User: What chemical problem does this target pose for a binder?

Reply: The target is a methylated-DNA-[protein]-cysteine S-methyltransferase DNA binding domain-containing protein from Agaricomycotina. The site spans helices and loops, mixing leucines, prolines and aromatic rings with charged side chains. A binder has to cover the greasy parts without stranding polar groups away from water. All structures and binding effects here come from computation rather than measurement.

User: The target sequence is: MGDVADLTAKTYELVRLIPLGMVTTYDTPVALLRAGHIAKLAGYPNYSRHVGNALKSLPPTSEIPWQRVISSKGLISPRGDQGQGVARQKDRLEQEGVEVETLAGTGGERVDLRRWGWFPEEVPEAVT

The starting 70-residue minibinder is: NSDEHRRRAWRYWDRVKRVIKSGGEGVDETIREIEEFLRELENEDSLRARAIKILLRTLLRAARRVRAAQ

Modelled complex:
């Protein structure tokens, strides 16, 4: 089985670690693999793009919490389905208690990463 | 099981946030419990266990920083 399938399986396992009611970015699985020396990433320079592709290939009913992964700008990524995937992901996050802001025009849907972000290599922020 | 380990790690994430907010209330016990959890995972080398250890080491660093500031 090729490197892509192995990286996909690892991606899904790491995404399961994201807490309910929090989000992270497509870079977090890459950072965890590097920090733990868990996988050889040499020869796969676009692994963050692979994370996005692996998550988009999941059925919406998957038990893997794909909805908790968004762009590094805090935006829910489009899926080329005329906004249906964005709406679905927003709905899932709101059901988990995550606030999602609808930006003006075609700005998209944003989650405040400072408030809702989970980054396992970073010190947790204090809550008031 | 691995699902239990994940949920336990999430509880420590929340607890360390509360330790930070309180300025260190319960910090010594929190450090001891995270250290014990790391010891329980010492012989676990699965992908999930390795990632949980990274998270726990980060939490431990945060808790120790709060204790040092008291």
């Amino acid at each position: 089985m090729g490197d892509v399938a192995d990286l996909t399986a690892k991606t899904y396992e790491l995404v399961r670690l994201i807490p309910l009611g929090m989000v992270t970015t497509y870079d977090t699985p890459v950072a965890l693999l590097r920090a733990g020396h868990i996988a050889k990433l040499a020869g796969y320079p676009n692994y963050s793009r692979h994370v996005g592709n692996a998550l988009k290939s999941l059925p919406p009913t998957s038990e893997i919490p794909w909805q908790r992964v968004i762009s590094s700008k805090g935006l829910i990524s489009p899926r080329g389905d005329q906004g249906q995937g964005v709406a679905r992901q927003k709905d899932r996050l709101e059901q988990e208690g995550v606030e999602v802001e609808t930006l003006a025009g075609t700005g998209g849907e944003r989650v405040d990463l400072r408030r809702w972000g989970w980054f396992p290599e970073e010190v947790p922020e204090a809550v008031t | 099981n691995s699902d239990e380990h994940r949920r336990r790690a999430w509880r420590y994430w929340d607890r360390v946030k509360r330790v930070i907010k309180s300025g260190g209330e319960g910090v010594d016990e929190t450090i001891r419990e995270i250290e014990e959890f790391l010891r329980e995972l010492e012989n676990e080398d699965s992908l999930r266990a390795r990632a949980i250890k990274i998270l726990l080491r980060t939490l431990l660093r945060a808790a120790r920083r709060v204790r040092a500031a008291q």

What does the binder edit I20→Y, in helix 1, do?

Reply: It is predicted to diminish binding. Tyrosine brings an aromatic ring and a hydroxyl, but neither this variant nor the starting design settles into a reliable pose, so contacts cannot explain the result. The starting design remains the current lead.

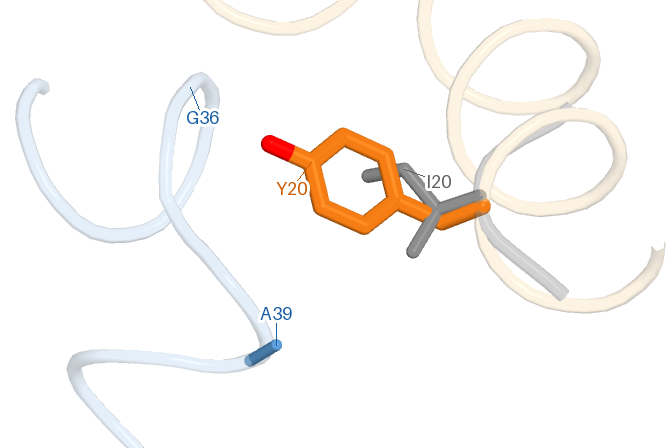
I20→Y near target G36 and A39, with the old binder laid onto the new pose, the old side chain gray, the new one orange and target residues blue. Throughout, dashed lines are the polar contacts of just the one model drawn; the text goes by what most predictions agree on, which may be fewer bonds.

User: What about L59→M, in helix 3?

Reply: Computed binding goes down. Methionine is more flexible than leucine, but the binder's placement is still too uncertain to suggest a cause. The edit is dropped.

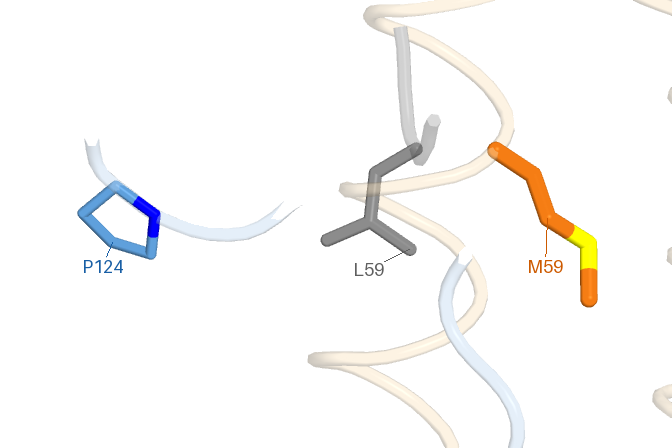
L59→M shown with target P124.

User: And T58→R, next door?

Reply: Predicted affinity is lower, so T58 stays. A short polar side chain becomes long and positively charged, again without a trustworthy pose to interpret.

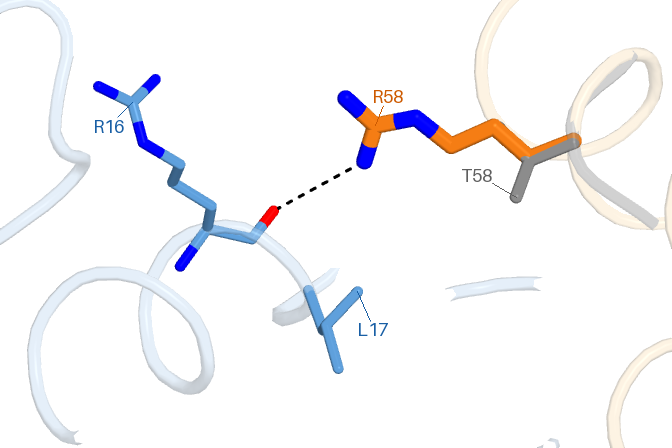
T58→R with target R16 and L17, the old binder overlaid on the new pose.

User: What happens with L55→V, also in helix 3?

Reply: Predicted affinity rises sharply. The binder now takes a defined position, with V55 against target W118 and P120. Valine is still hydrophobic but shorter than leucine, which may let the helix sit close to those rings. This variant becomes the current lead.

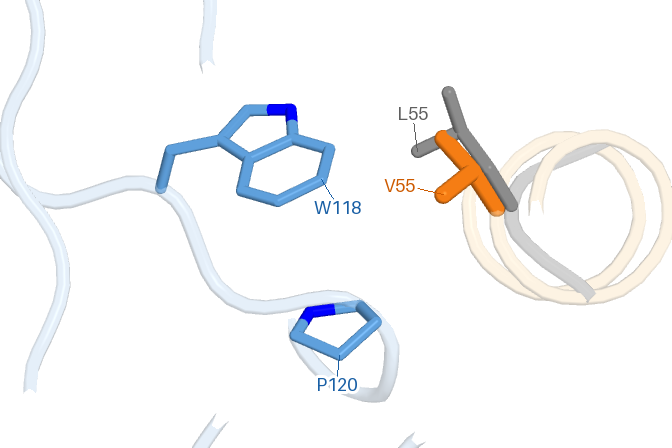
L55→V beside target W118 and P120.

User: How does R6→I fare, early in helix 1?

Reply: It is predicted to boost binding. Both side chains touch target L17, but isoleucine is a more natural partner for leucine, and removing a positive charge near target R16 may help too.

The surroundings also shift. Binder W13 trades target V123 for P120, binder K17 reaches P124, and binder I20 leaves V123. Binder R48 moves off target L17 and close to the like-charged R16. The gain may therefore not be purely local. I6 joins V55 in the current lead.

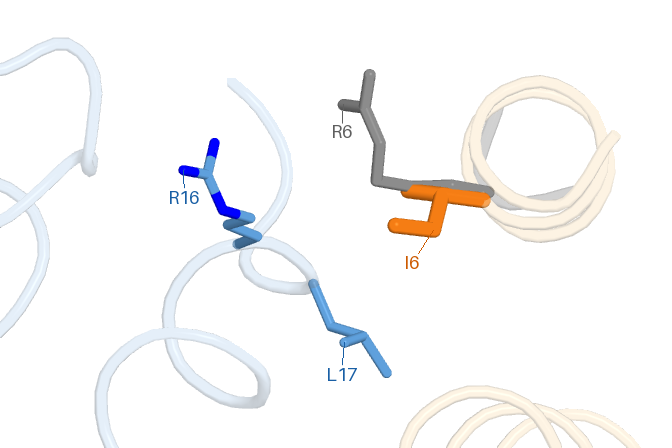
R6→I with target R16 and L17.

User: What does A9→F do, about a turn along that helix?

Reply: Computed binding drops steeply. Alanine has no lasting contact with the target, whereas phenylalanine reaches target L17 and W118. However, binder W10 loses its nonpolar contacts with L17 and I18, and binder L47 slips from target L14 toward target A9. The ring seems to wedge in and displace its neighbors, so the binder keeps its alanine.

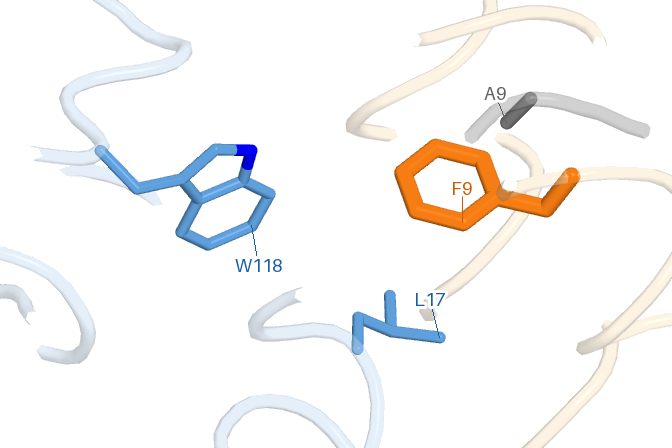
A9→F alongside target L17 and W118.

User: And W13→F, in helix 1?

Reply: Predicted affinity falls. Tryptophan lies against target M22, W118, P120 and P124, and phenylalanine keeps all but P120. Proline rings stack well on aromatic faces, and the smaller ring probably cannot span the whole patch. W13 stays.

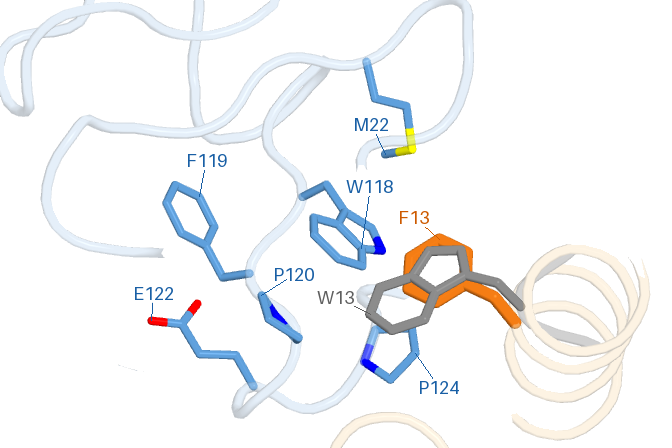
W13→F with target M22, W118, F119, P120, E122 and P124.

User: What about W10→M, in the same helix?

Reply: This edit is predicted to diminish binding greatly. Tryptophan hydrogen-bonds to the backbone of target L17 and rests against L17, I18 and P19. Methionine touches P19 and W118, but its side chain has no hydrogen-bond donor. Binder R48 also loses its salt bridge to target E13, and V55 parts from W118. Losing the backbone bond plausibly unsettles the wider interface, and the edit is discarded.

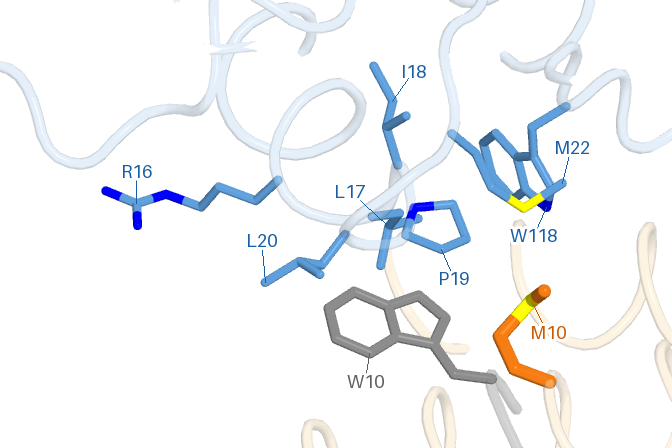
W10→M with target R16, L17, I18, P19, L20, M22 and W118.

User: And W10→Q?

Reply: Predicted affinity is higher. Glutamine's amide hydrogen-bonds to the backbone of target R16, L17 and I18, where tryptophan bonds only to L17, and the side chain still touches L17 and P19. Binder I52 gains contact with target L17, while binder K17 and L59 lose P124.

Taken with the methionine variant, this suggests that hydrogen bonding matters more than bulk here, as the target's helix gives way to a loop and exposes its backbone. The current lead now carries I6, Q10 and V55.

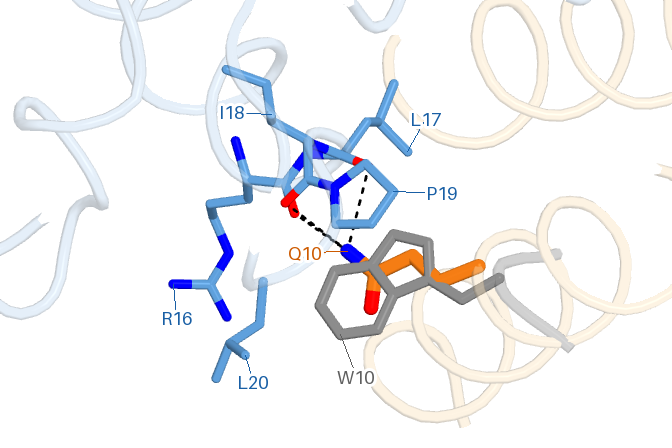
W10→Q with target R16, L17, I18, P19 and L20.

User: What does L59→A do in helix 3?

Reply: Computed binding goes down. Neither side chain holds a consistent contact with the target, so the interface offers no explanation. Leucine may support the binder's own fold in a way that alanine and methionine do not, though that is conjecture. L59 is retained.

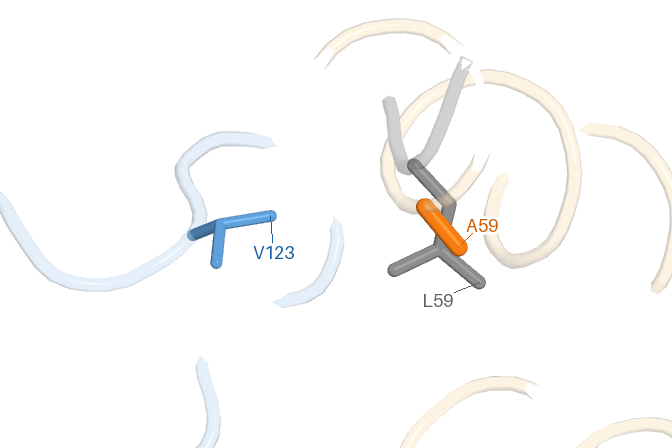
L59→A shown with target V123.

User: How about L47→W, near the start of helix 3?

Reply: Predicted affinity falls a long way. Leucine nestles among target K10, E13, L14 and I38, and tryptophan keeps those partners while adding G36. Yet binder Q10 loses its hydrogen bond to target L17, I52 leaves L17, and binder R7 approaches the like-charged target R16. The large ring probably shifts the binder out of register. The current lead keeps L47.

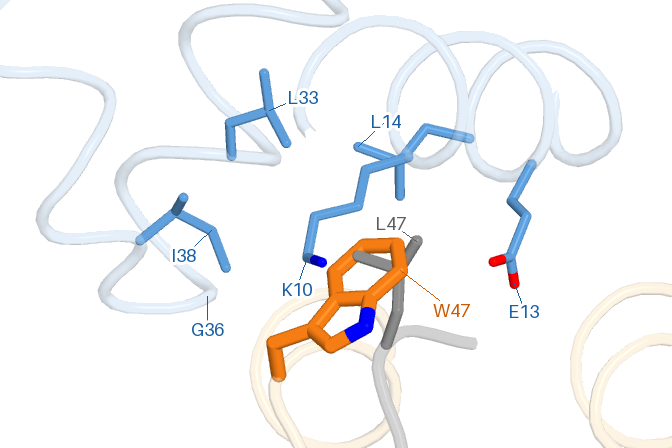
L47→W among target K10, E13, L14, L33, G36 and I38.

User: And T58→W, further along that helix?

Reply: Predicted affinity is much lower. Threonine hydrogen-bonds to the backbone of target P120 and touches P120, E121 and E122. Tryptophan gives up that bond and E122 while reaching target L32 and A35. Other contacts appear, including binder R65 with target P124, but binder L47 loses target L14. A small hydroxyl-bearing side chain appears to suit this loop, which would also fit the earlier arginine result. T58 stays.

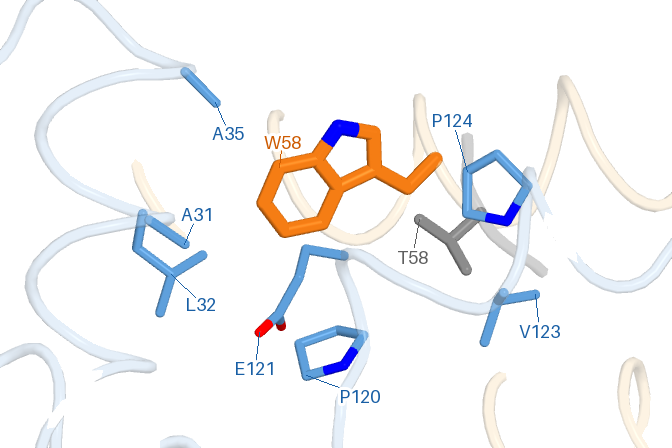
T58→W with target A31, L32, A35, P120, E121, V123 and P124.

User: What comes of R65→K, toward the end of helix 3?

Reply: Computed binding is essentially unchanged. The positive charge is conserved, and neither residue engages the target persistently, so there is little to disturb. The current lead keeps R65.

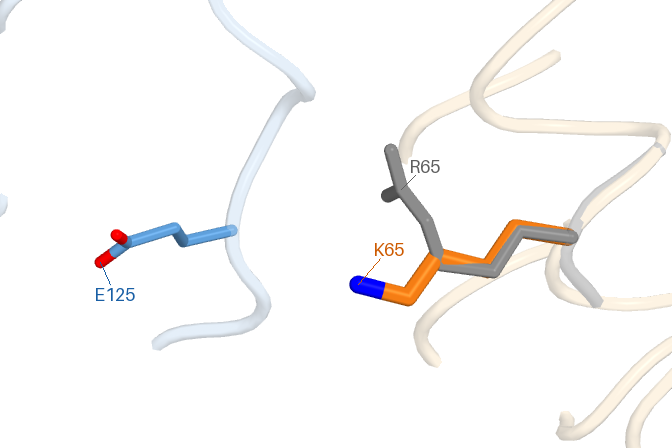
R65→K shown with target E125.

User: And the same swap earlier in the helix, R50→K?

Reply: Predicted affinity holds about level. Arginine hydrogen-bonds to the backbone of target G36 and H37 and leans on I38, while lysine keeps only the I38 contact. Those bonds apparently add little overall, perhaps because water can replace them. The edit is not carried forward.

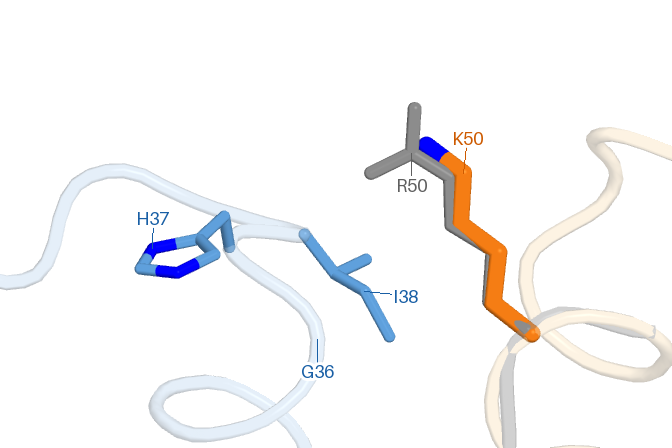
R50→K beside target G36, H37 and I38.

User: What does W13→F do now that Q10 is present?

Reply: It is predicted to diminish binding severely. Tryptophan here covers target M22, W118 and P120. Phenylalanine keeps M22 and W118 but exchanges P120 for P124. P120 is lost in both backgrounds, which supports a role for the broader ring, though the contacts do not show why the penalty is larger this time. W13 is kept.

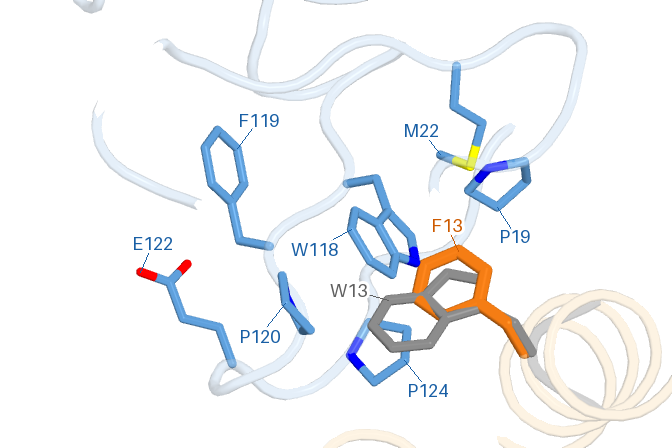
W13→F with target P19, M22, W118, F119, P120, E122 and P124.

User: What about R48→L, in helix 3?

Reply: Computed binding stays about the same. Arginine forms a salt bridge with target E13 but sits near the positive R16. Leucine removes both attraction and repulsion and lies against E13 and L17, while binder L47 picks up target L33. These changes may roughly cancel, and the current lead keeps R48.

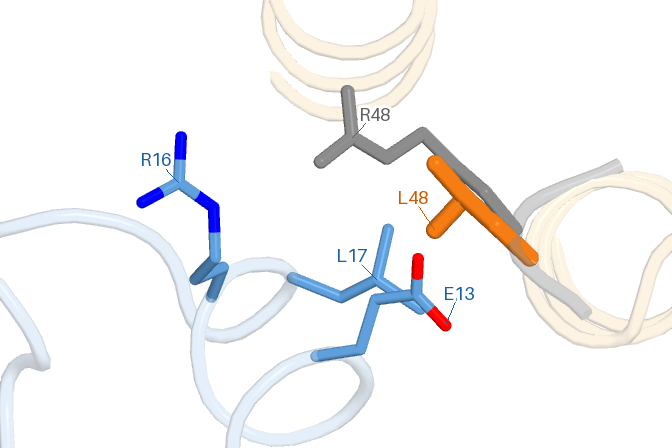
R48→L with target E13, R16 and L17.

User: Which design comes out best overall?

Reply: The one carrying R6→I, W10→Q and L55→V. Its predicted affinity is far higher than the starting design's, and its interface is modelled with confidence.

Its sequence is: NSDEHIRRAQRYWDRVKRVIKSGGEGVDETIREIEEFLRELENEDSLRARAIKIVLRTLLRAARRVRAAQ

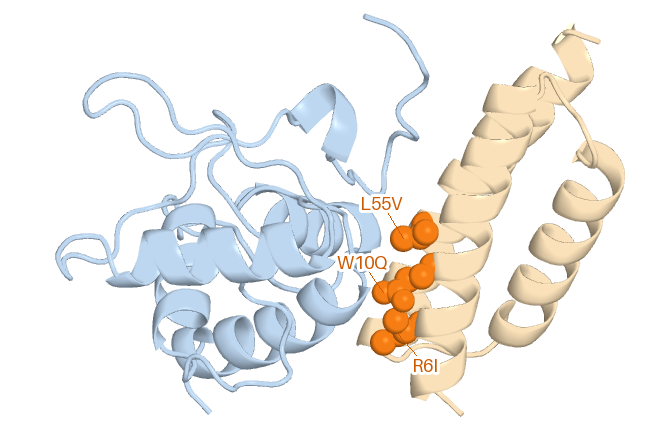
The final complex, with the target pale blue, the binder pale orange and side chains that differ from the start as orange spheres.

User: So what does this target want from a binder?

Reply: The predictions favor close-fitting hydrophobic side chains combined with well-placed bonds to the target's backbone. On binder helix 1, that means nonpolar I6 against target L17, a hydrogen-bonding Q10 at the backbone of R16 to I18, and the broad ring of W13 across M22, W118 and P120.

On helix 3, they favor medium-sized L47 by target L14 and I38, compact V55 against W118, and small, polar T58 at the P120 backbone. Binder I52, I54 and A62 add nonpolar contacts with target L17, the L32 and A35 pair, and V123 respectively, though no variant tests them. Positions 48, 50 and 65 tolerate the substitutions tried.

The predictions argue against large rings at binder positions 9, 47 and 58, a smaller ring at 13, and losing the hydrogen-bond donor at 10. They also prefer leucine to alanine or methionine at 59, for reasons that remain unclear. Extra contact from a bigger side chain is a poor trade in these models when it displaces the contacts around it.